Researcher: The target is a flavin reductase like domain-containing protein from Woeseia sp.

Target sequence: MSKIIATNSMTDTKLLRKYLGKWATGVAVVTCRDNDGLLYGRTINSFSSVSLDPPLVLWSLSKEANSLSVFLDTKYFAINVLSTSQQSIIRHFSSNNHKQFNNIEYTLSSNNNPILIDNLATFQCKAHDVYSCGDHFIIIGEVTRFATTEQTPLIFFNSSYSEVVT

Starting minibinder: DRELFYSFLRQYFGNEEFDQAVLRQLRAMRDLSPAERREFYREFRREYERLKAELAASGASEEEIAARARERYLEFAREFLRRVAARR

This is the structural model for those sequences.
């Protein structure tokens, strides 16, 4: 028997997050570079397509995020859609430590943003727009370059990382 | 970091002040050089202290001061950008 929970109970945000986890997603790391040359990355599962023409994508960023100001200030960022071979990388982007890129292989885009090695897909973006939405910002990027590989996608479901069996 | 506009403005604004107008203005400021950013931060800090003193003397709440600081930021940032453009 399914349990129905009404959102008029404002104390159930943890349960809402758990139930949102029933929507299986890919996993990505958004990467950028600040004005001092320091590299940043943030693991997300909020990536979505928005438009093909113009080519737009979105992701959301918590207003409590430690690197929030960097991602709001940057002119360019990259979406690194993760493959299963990259699951261990997630630990490096779960902190606000600017040494996140130590022992991580990456290249640099033409805008000097880090591009991780072994990505399933890469979307290089110019910052397009930002919208304030509750406890998050929605960040819109215009895709200027994109690439893909034959890697297996890393999946997030039920608050856990998994993979597709083929 | 003090050189990033969002971090700088958080010293004066709460989440309520980061509406679409502020976010649009923040993006308009992104092309300023490091030296121009530092100049802006020094000048806006002075503007804020003048505004805060004036409003506190008239009995304004912290909430009112933040709302008025938001309006002053939008005016001051636009004036600053015009001044920078005139130098070029």
């Amino acid at each position: 028997m399914s349990k129905i929970i009404a959102t008029n109970s404002m104390t159930d945000t943890k349960l809402l997050r758990k139930y949102l986890g029933k929507w299986a997603t890919g996993v990505a790391v958004v990467t950028c570079r600040d004005n001092d040359g320091l590299l940043y990355g943030r693991t997300i599962n909020s990536f979505s397509s928005v438009s093909l023409d113009p080519p737009l994508v979105l992701w959301s960023l918590s207003k409590e995020a430690n690197s929030l100001s960097v991602f709001l200030d940057t002119k360019y960022f990259a979406i690194n859609v993760l493959s299963t071979s990259q699951q261990s990388i997630i630990r490096h982007f779960s902190s606000n430590n600017h040494k996140q890129f130590n022992n991580i292989e990456y290249t640099l885009s033409s805008n000097n943003n880090p591009i991780l090695i072994d990505n399933l897909a890469t979307f290089q973006c110019k910052a397009h727009d930002v919208y304030s939405c509750g406890d998050h910002f929605i960040i819109i990027g215009e895709v200027t370059r994109f690439a893909t590989t034959e890697q297996t996608p890393l999946i997030f479901f039920n608050s856990s990382y998994s993979e597709v069996v083929t | 970091d003090r050189e990033l506009f969002y971090s700088f403005l958080r010293q004066y604004f709460g989440n309520e002040e980061f509406d679409q107008a502020v976010l649009r203005q923040l993006r308009a400021m992104r092309d300023l050089s490091p030296a121009e950013r530092r100049e802006f931060y020094r000048e806006f800090r002075r503007e804020y202290e003048r505004l805060k003193a004036e409003l506190a003397a008239s009995g304004a709440s912290e909430e009112e001061i933040a709302a008025r600081a938001r309006e002053r930021y939008l005016e001051f940032a636009r004036e600053f950008l015009r001044r920078v453009a005139a130098r070029r």

Modeller: All structures and binding outcomes here are computed, not measured.

Researcher: What do L4F, F5H and Y6M do together in the binder's first helix?

Modeller: They come out behind in the prediction. Neither this mutant nor the starting design settles into a reliable pose, so contacts cannot explain the difference.

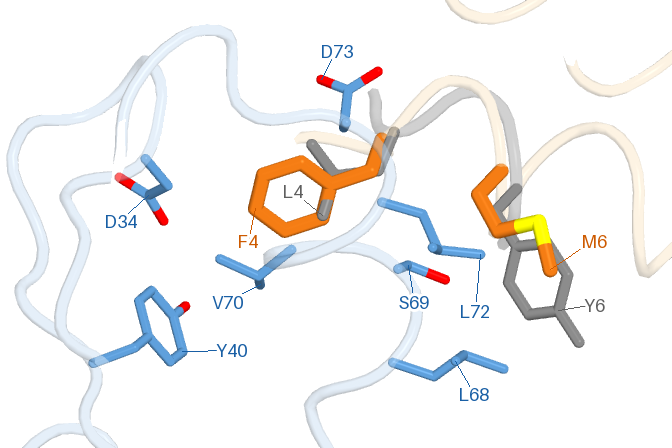
Y6M and L4F near target Ser69, Leu72 and Asp73, with old side chains gray, new ones orange and target residues blue. Only one of the repeated predictions is pictured each time, with dashes for its possible hydrogen bonds; the description keeps to bonds found in a majority of the models.

Researcher: And L23A, in the second helix?

Modeller: That is a predicted gain, and it becomes the reference. The binder now has a defined placement, with Ala23 against the target's Val130 and Phe137. A methyl group may fit this hydrophobic spot where leucine is too bulky.

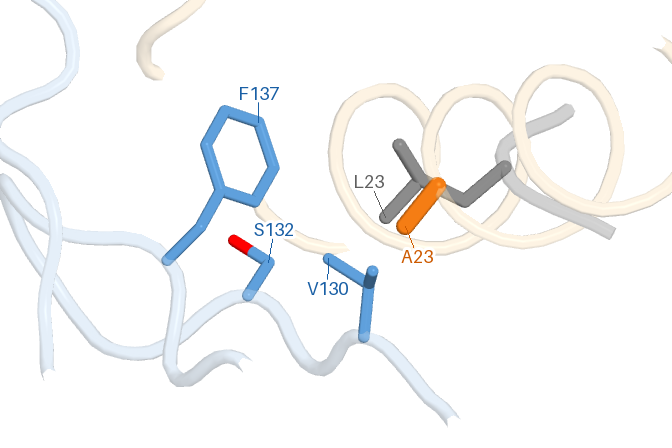
L23A with target Val130, Ser132 and Phe137.

Researcher: What about L26F, one turn along?

Modeller: The calculation strongly disfavors it. Leu26 rests on the target's Leu72, and with phenylalanine the pose becomes uncertain. The ring may be hard to accommodate in this sequence.

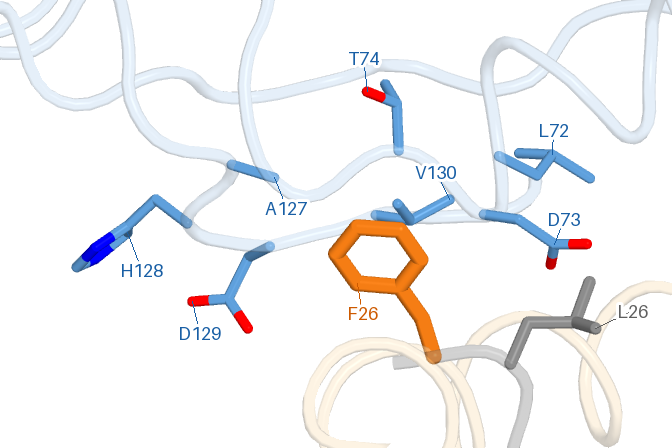
L26F with target Leu72, Asp73 and Val130.

Researcher: How does F13Y fare, in the loop between those helices?

Modeller: It is a large predicted loss. Phe13 lies against the target's Lys63, Leu68 and Phe137, whereas the mutant has no dependable placement. Perhaps the added hydroxyl finds no partner in this arrangement, which makes burying it costly.

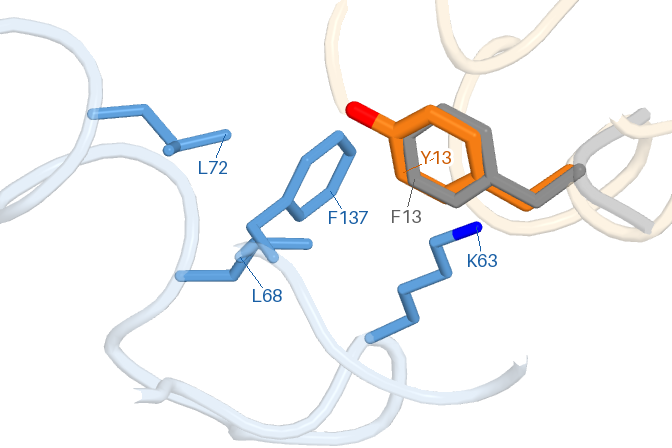
F13Y with target Lys63, Leu68 and Phe137.

Researcher: Suppose we combine Y6H, D31Q and, in the third helix, R37Y.

Modeller: That falls far behind in the prediction, with no clear docking. In the reference, Tyr6 covers the target's Ser69, Leu72 and Asp73, and Arg37 forms a salt bridge with that aspartate. Asp31 has no stable partner, so the other changes are likelier causes.

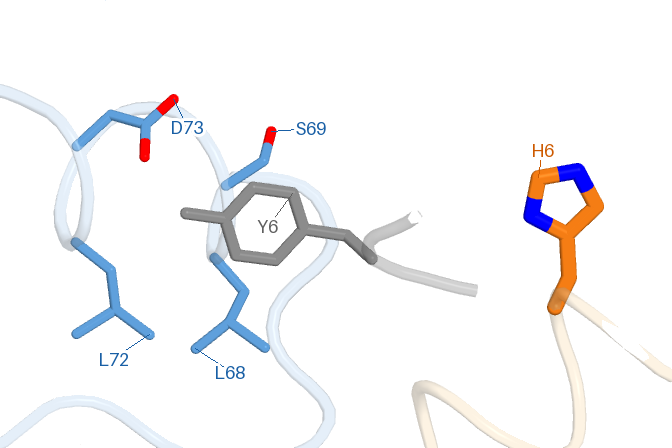
Y6H, overlaid on the reference pose, with target Ser69, Leu72 and Asp73.

Researcher: What about Y6F, E16Q and R30E?

Modeller: They are expected to hurt badly, and the pose is unresolved. The binder's Glu16 hydrogen-bonds to target Ser132, while its Arg30 bonds to the backbone of target Leu72 and touches Ala127. Glutamate cannot replace arginine as a donor, though any of these mutations could contribute.

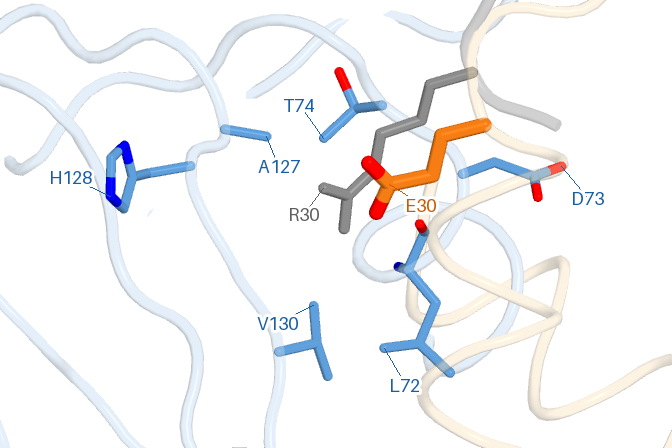
R30E, overlaid on the reference pose, with target Leu72, Asp73 and Ala127.

Researcher: And R10Q, in the first helix, paired with F13Y?

Modeller: The pair is disfavored by the calculation, though it holds a pose. Arg10 hydrogen-bonds to the target backbone at Ala65, and Gln10 adds Lys63. Tyr13 keeps target Leu68 and Phe137 but leaves Lys63. The binder also loses Glu3's bond to target Ser69 and Tyr6's contact with target Leu72, which may offset the new bond.

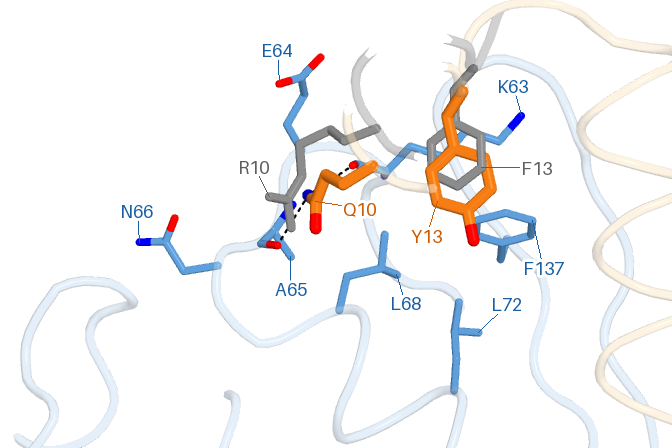
R10Q and F13Y with target Lys63, Ala65, Leu68 and Phe137.

Researcher: What does G14S do in the loop?

Modeller: It brings a large predicted loss and an uncertain pose. Gly14 has no lasting target contact, so the interface offers no explanation. The loop may need a backbone shape that glycine adopts more easily.

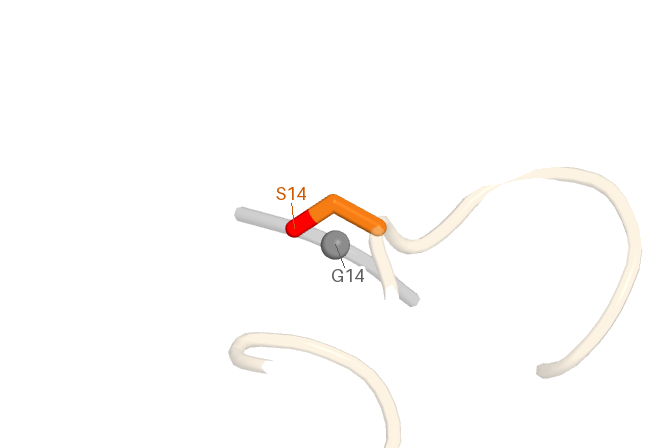
G14S, overlaid on the reference pose, with no target residue close enough to draw.

Researcher: And Y6H alone?

Modeller: It is expected to hurt. The smaller His6 still touches target Ser69 but gives up tyrosine's reach to Leu72 and Asp73. Binder Arg2 gains a salt bridge with target Asp36, apparently too little compensation, as Glu3's bond to target Ser69 and Arg27's packing on target Asp129 also disappear.

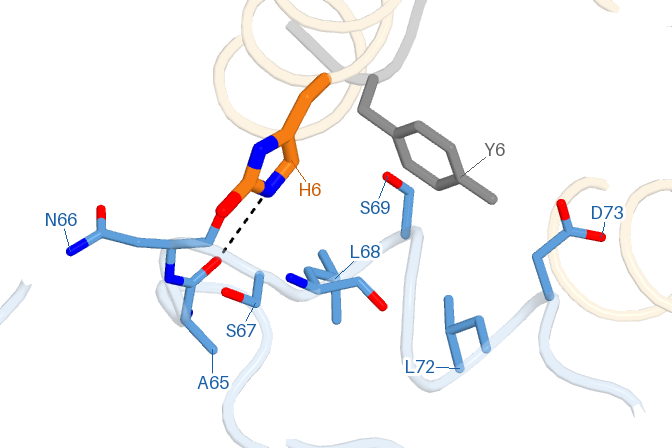
Y6H with target Ser69, Leu72 and Asp73.

Researcher: How about D19E in the second helix, with R37Q and Y41D in the third?

Modeller: The calculation heavily disfavors them and finds no convincing placement. Asp19 pairs with the target's Lys63, while Arg37 and Tyr41 both engage the target's Asp73. Removing a positive charge and adding a negative one near that aspartate plausibly costs, although the longer Glu19 may also fit poorly.

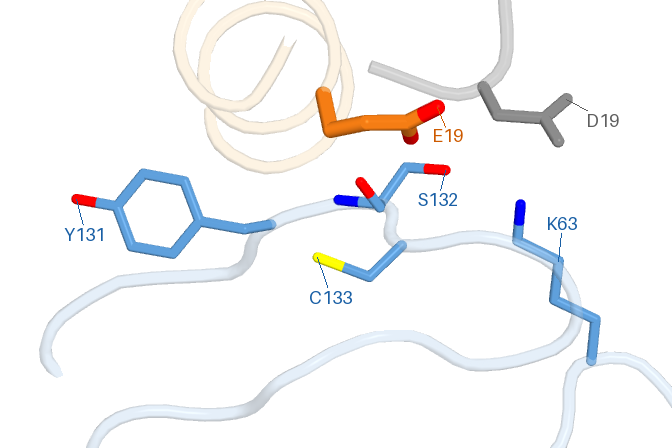
D19E, overlaid on the reference pose, with target Lys63 and Ser132.

Researcher: What of F13M, A23V and L26M?

Modeller: This mutant comes out behind in the prediction, without a settled pose. It alters the binder's hydrophobic contacts with target Leu68, Phe137, Val130 and Leu72 all at once. Valine may crowd the spot that suits alanine, but its effect isn't separable from that of the flexible methionines.

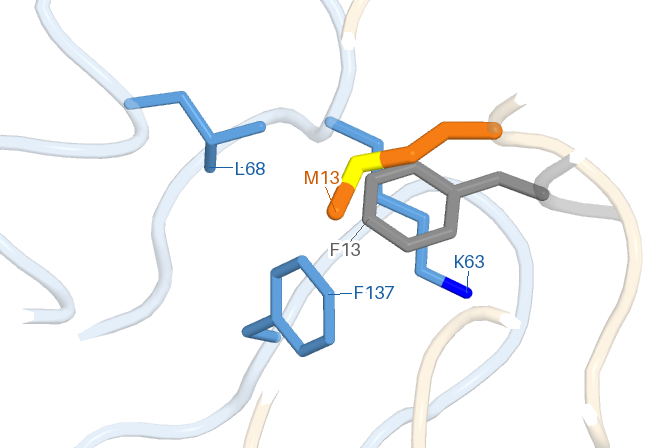
F13M with target Lys63, Leu68 and Phe137.

Researcher: And R10A, E16N and R27I?

Modeller: A large predicted loss follows, and the docking is unclear. Arg27 forms a salt bridge with target Asp129 and bonds to the backbone of target Val130, and isoleucine can do neither. Alanine likewise cannot keep Arg10's bond to target Ala65, and Asn16 may fall short of target Ser132.

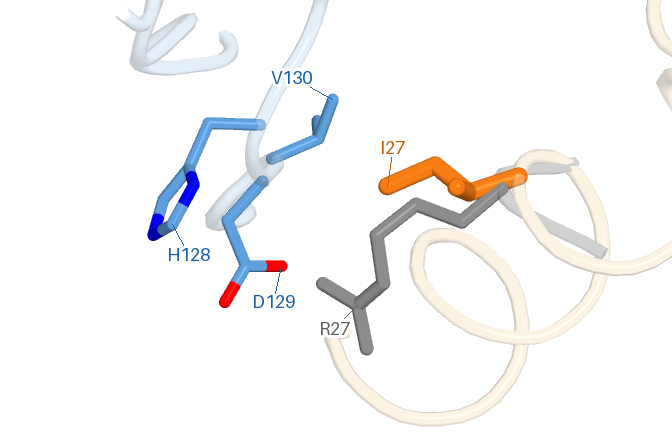
R27I with target His128, Asp129 and Val130.

Researcher: What happens with R2K, in the first helix, plus F13Y and L26F?

Modeller: They come out far ahead in the prediction, and all carry into the new reference. Lys2 keeps arginine's salt bridge with target Asp34 and adds Asp36. Tyr13 trades target Lys63 for Leu72, retains Leu68 and Phe137, and hydrogen-bonds to Ser69. Phe26 spans target Leu72 and Asp73.

Other contacts shift too. Binder Tyr6 moves from target Leu72 to Val70, Asp19 reaches target Phe137, and Arg37 meets target Asn35, while Glu3's bond and Arg27's packing go. Since F13Y and L26F each fare badly alone, the combination may reseat the binder so that both rings fit. No single mutation can take the credit.

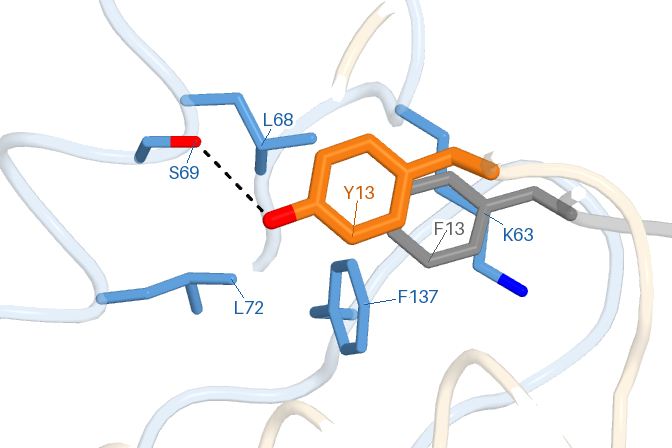
F13Y with target Leu68, Ser69, Leu72 and Phe137.

Researcher: From there, what about F26Y?

Modeller: It is expected to hurt greatly. Phe26's seat on target Leu72 and Asp73 gives way to an uncertain pose. The only addition is a hydroxyl, which presumably lacks room or a polar partner.

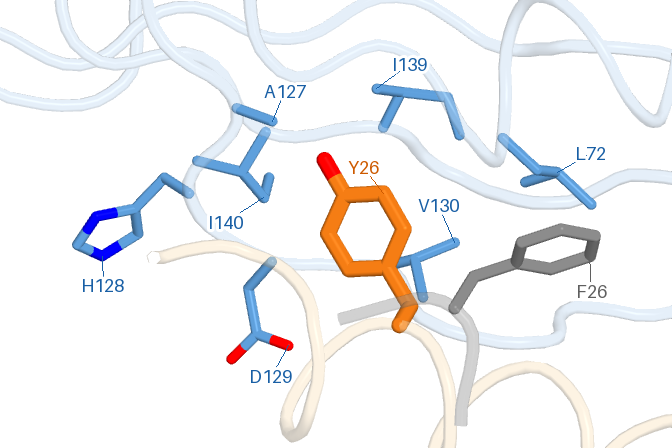
F26Y with target Leu72, Val130 and Ile139.

Researcher: And L9A, R10P and D19A?

Modeller: The prediction puts them far behind, with no reliable placement. Leu9 only grazes target Ser69, but Arg10 now hydrogen-bonds to target Asn66, and Asp19 pairs with target Lys63. Both polar links are removed, and proline could also distort the first helix.

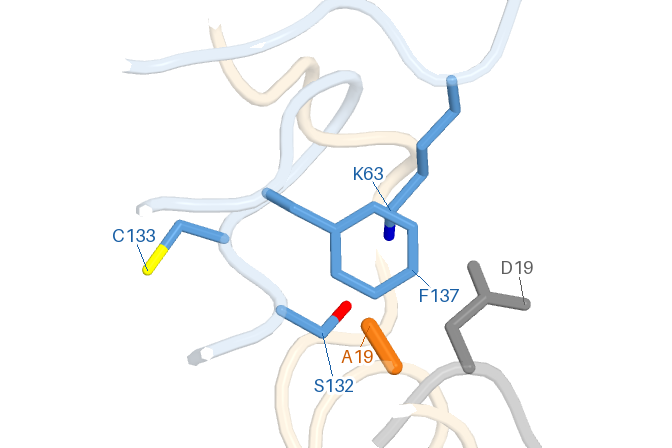
D19A, overlaid on the reference pose, with target Lys63 and Phe137.

Researcher: How do D19N, F26M and R27L fare?

Modeller: They are strongly disfavored by the calculation, and no clear pose emerges. Asn19 and Leu27 lack the charges that pair with target Lys63 and Asp129, and Met26 removes the ring lying on target Leu72. Their separate costs are unknown.

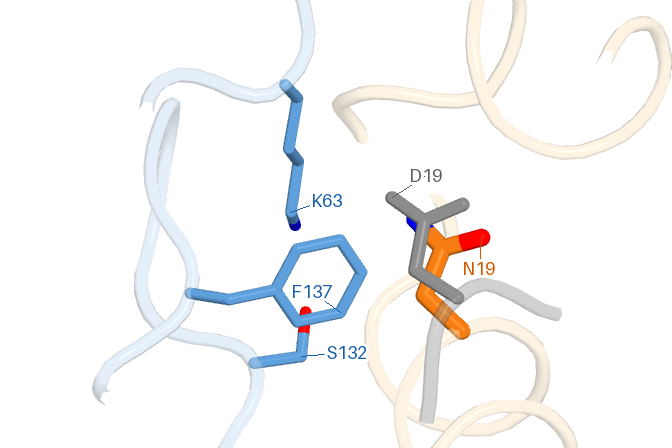
D19N with target Lys63, Ser132 and Phe137.

Researcher: What about R10Q with E47F, in the third helix?

Modeller: The pair is a predicted gain, and both mutations are kept. Gln10 hydrogen-bonds to the backbone of target Lys63, replacing arginine's contact with Asn66. Position 47 makes no steady target contact before or after, so any effect there is probably indirect. Either mutation could be responsible.

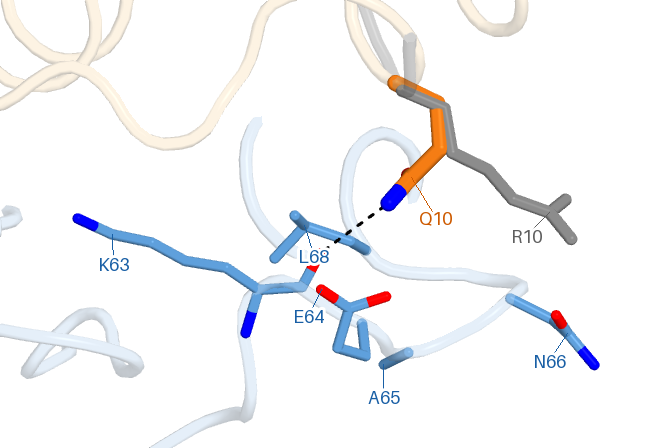
R10Q with target Lys63, Ala65 and Asn66.

Researcher: Which design is best overall?

Modeller: This last one, which carries R2K, R10Q, F13Y, L23A, L26F and E47F. It has a confidently modelled interface and comes out far ahead of the start in the prediction.

Final sequence: DKELFYSFLQQYYGNEEFDQAVARQFRAMRDLSPAERREFYREFRRFYERLKAELAASGASEEEIAARARERYLEFAREFLRRVAARR

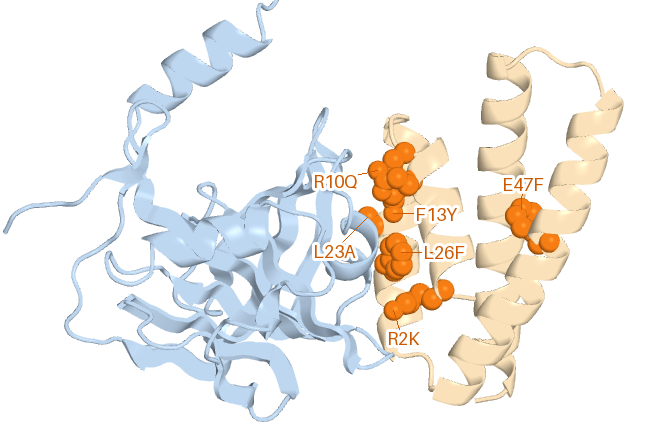
The final complex, with the target pale blue, the binder pale orange and side chains that differ from the start as orange spheres.

Researcher: So what does this target want from a binder?

Modeller: The predictions favor a fitted hydrophobic center. That means small Ala23 against target Val130, Phe26 on target Leu72, and Tyr13 on target Leu68 and Phe137 with a bond to Ser69. Those two rings are favored when introduced together with Lys2. Tyr6 adds a broad ring over target Ser69, Val70 and Asp73.

Around that center, they favor complementary charges. The binder's Lys2, Arg27 and Arg37 meet the target's Asp34 and Asp36, Asp129, and Asp73, respectively. Its acidic Glu16 and Asp19 meet target Lys63, and Asp31 meets target Lys75. Binder Gln10, Gln20 and Arg30 hydrogen-bond to the target backbone at Lys63, Ser132 and Leu72.

The clearest things to avoid are leucine at binder position 23, tyrosine at 26, histidine at 6 and serine in place of Gly14. Stripping the paired charges is also disfavored, though that evidence comes only from combined mutations.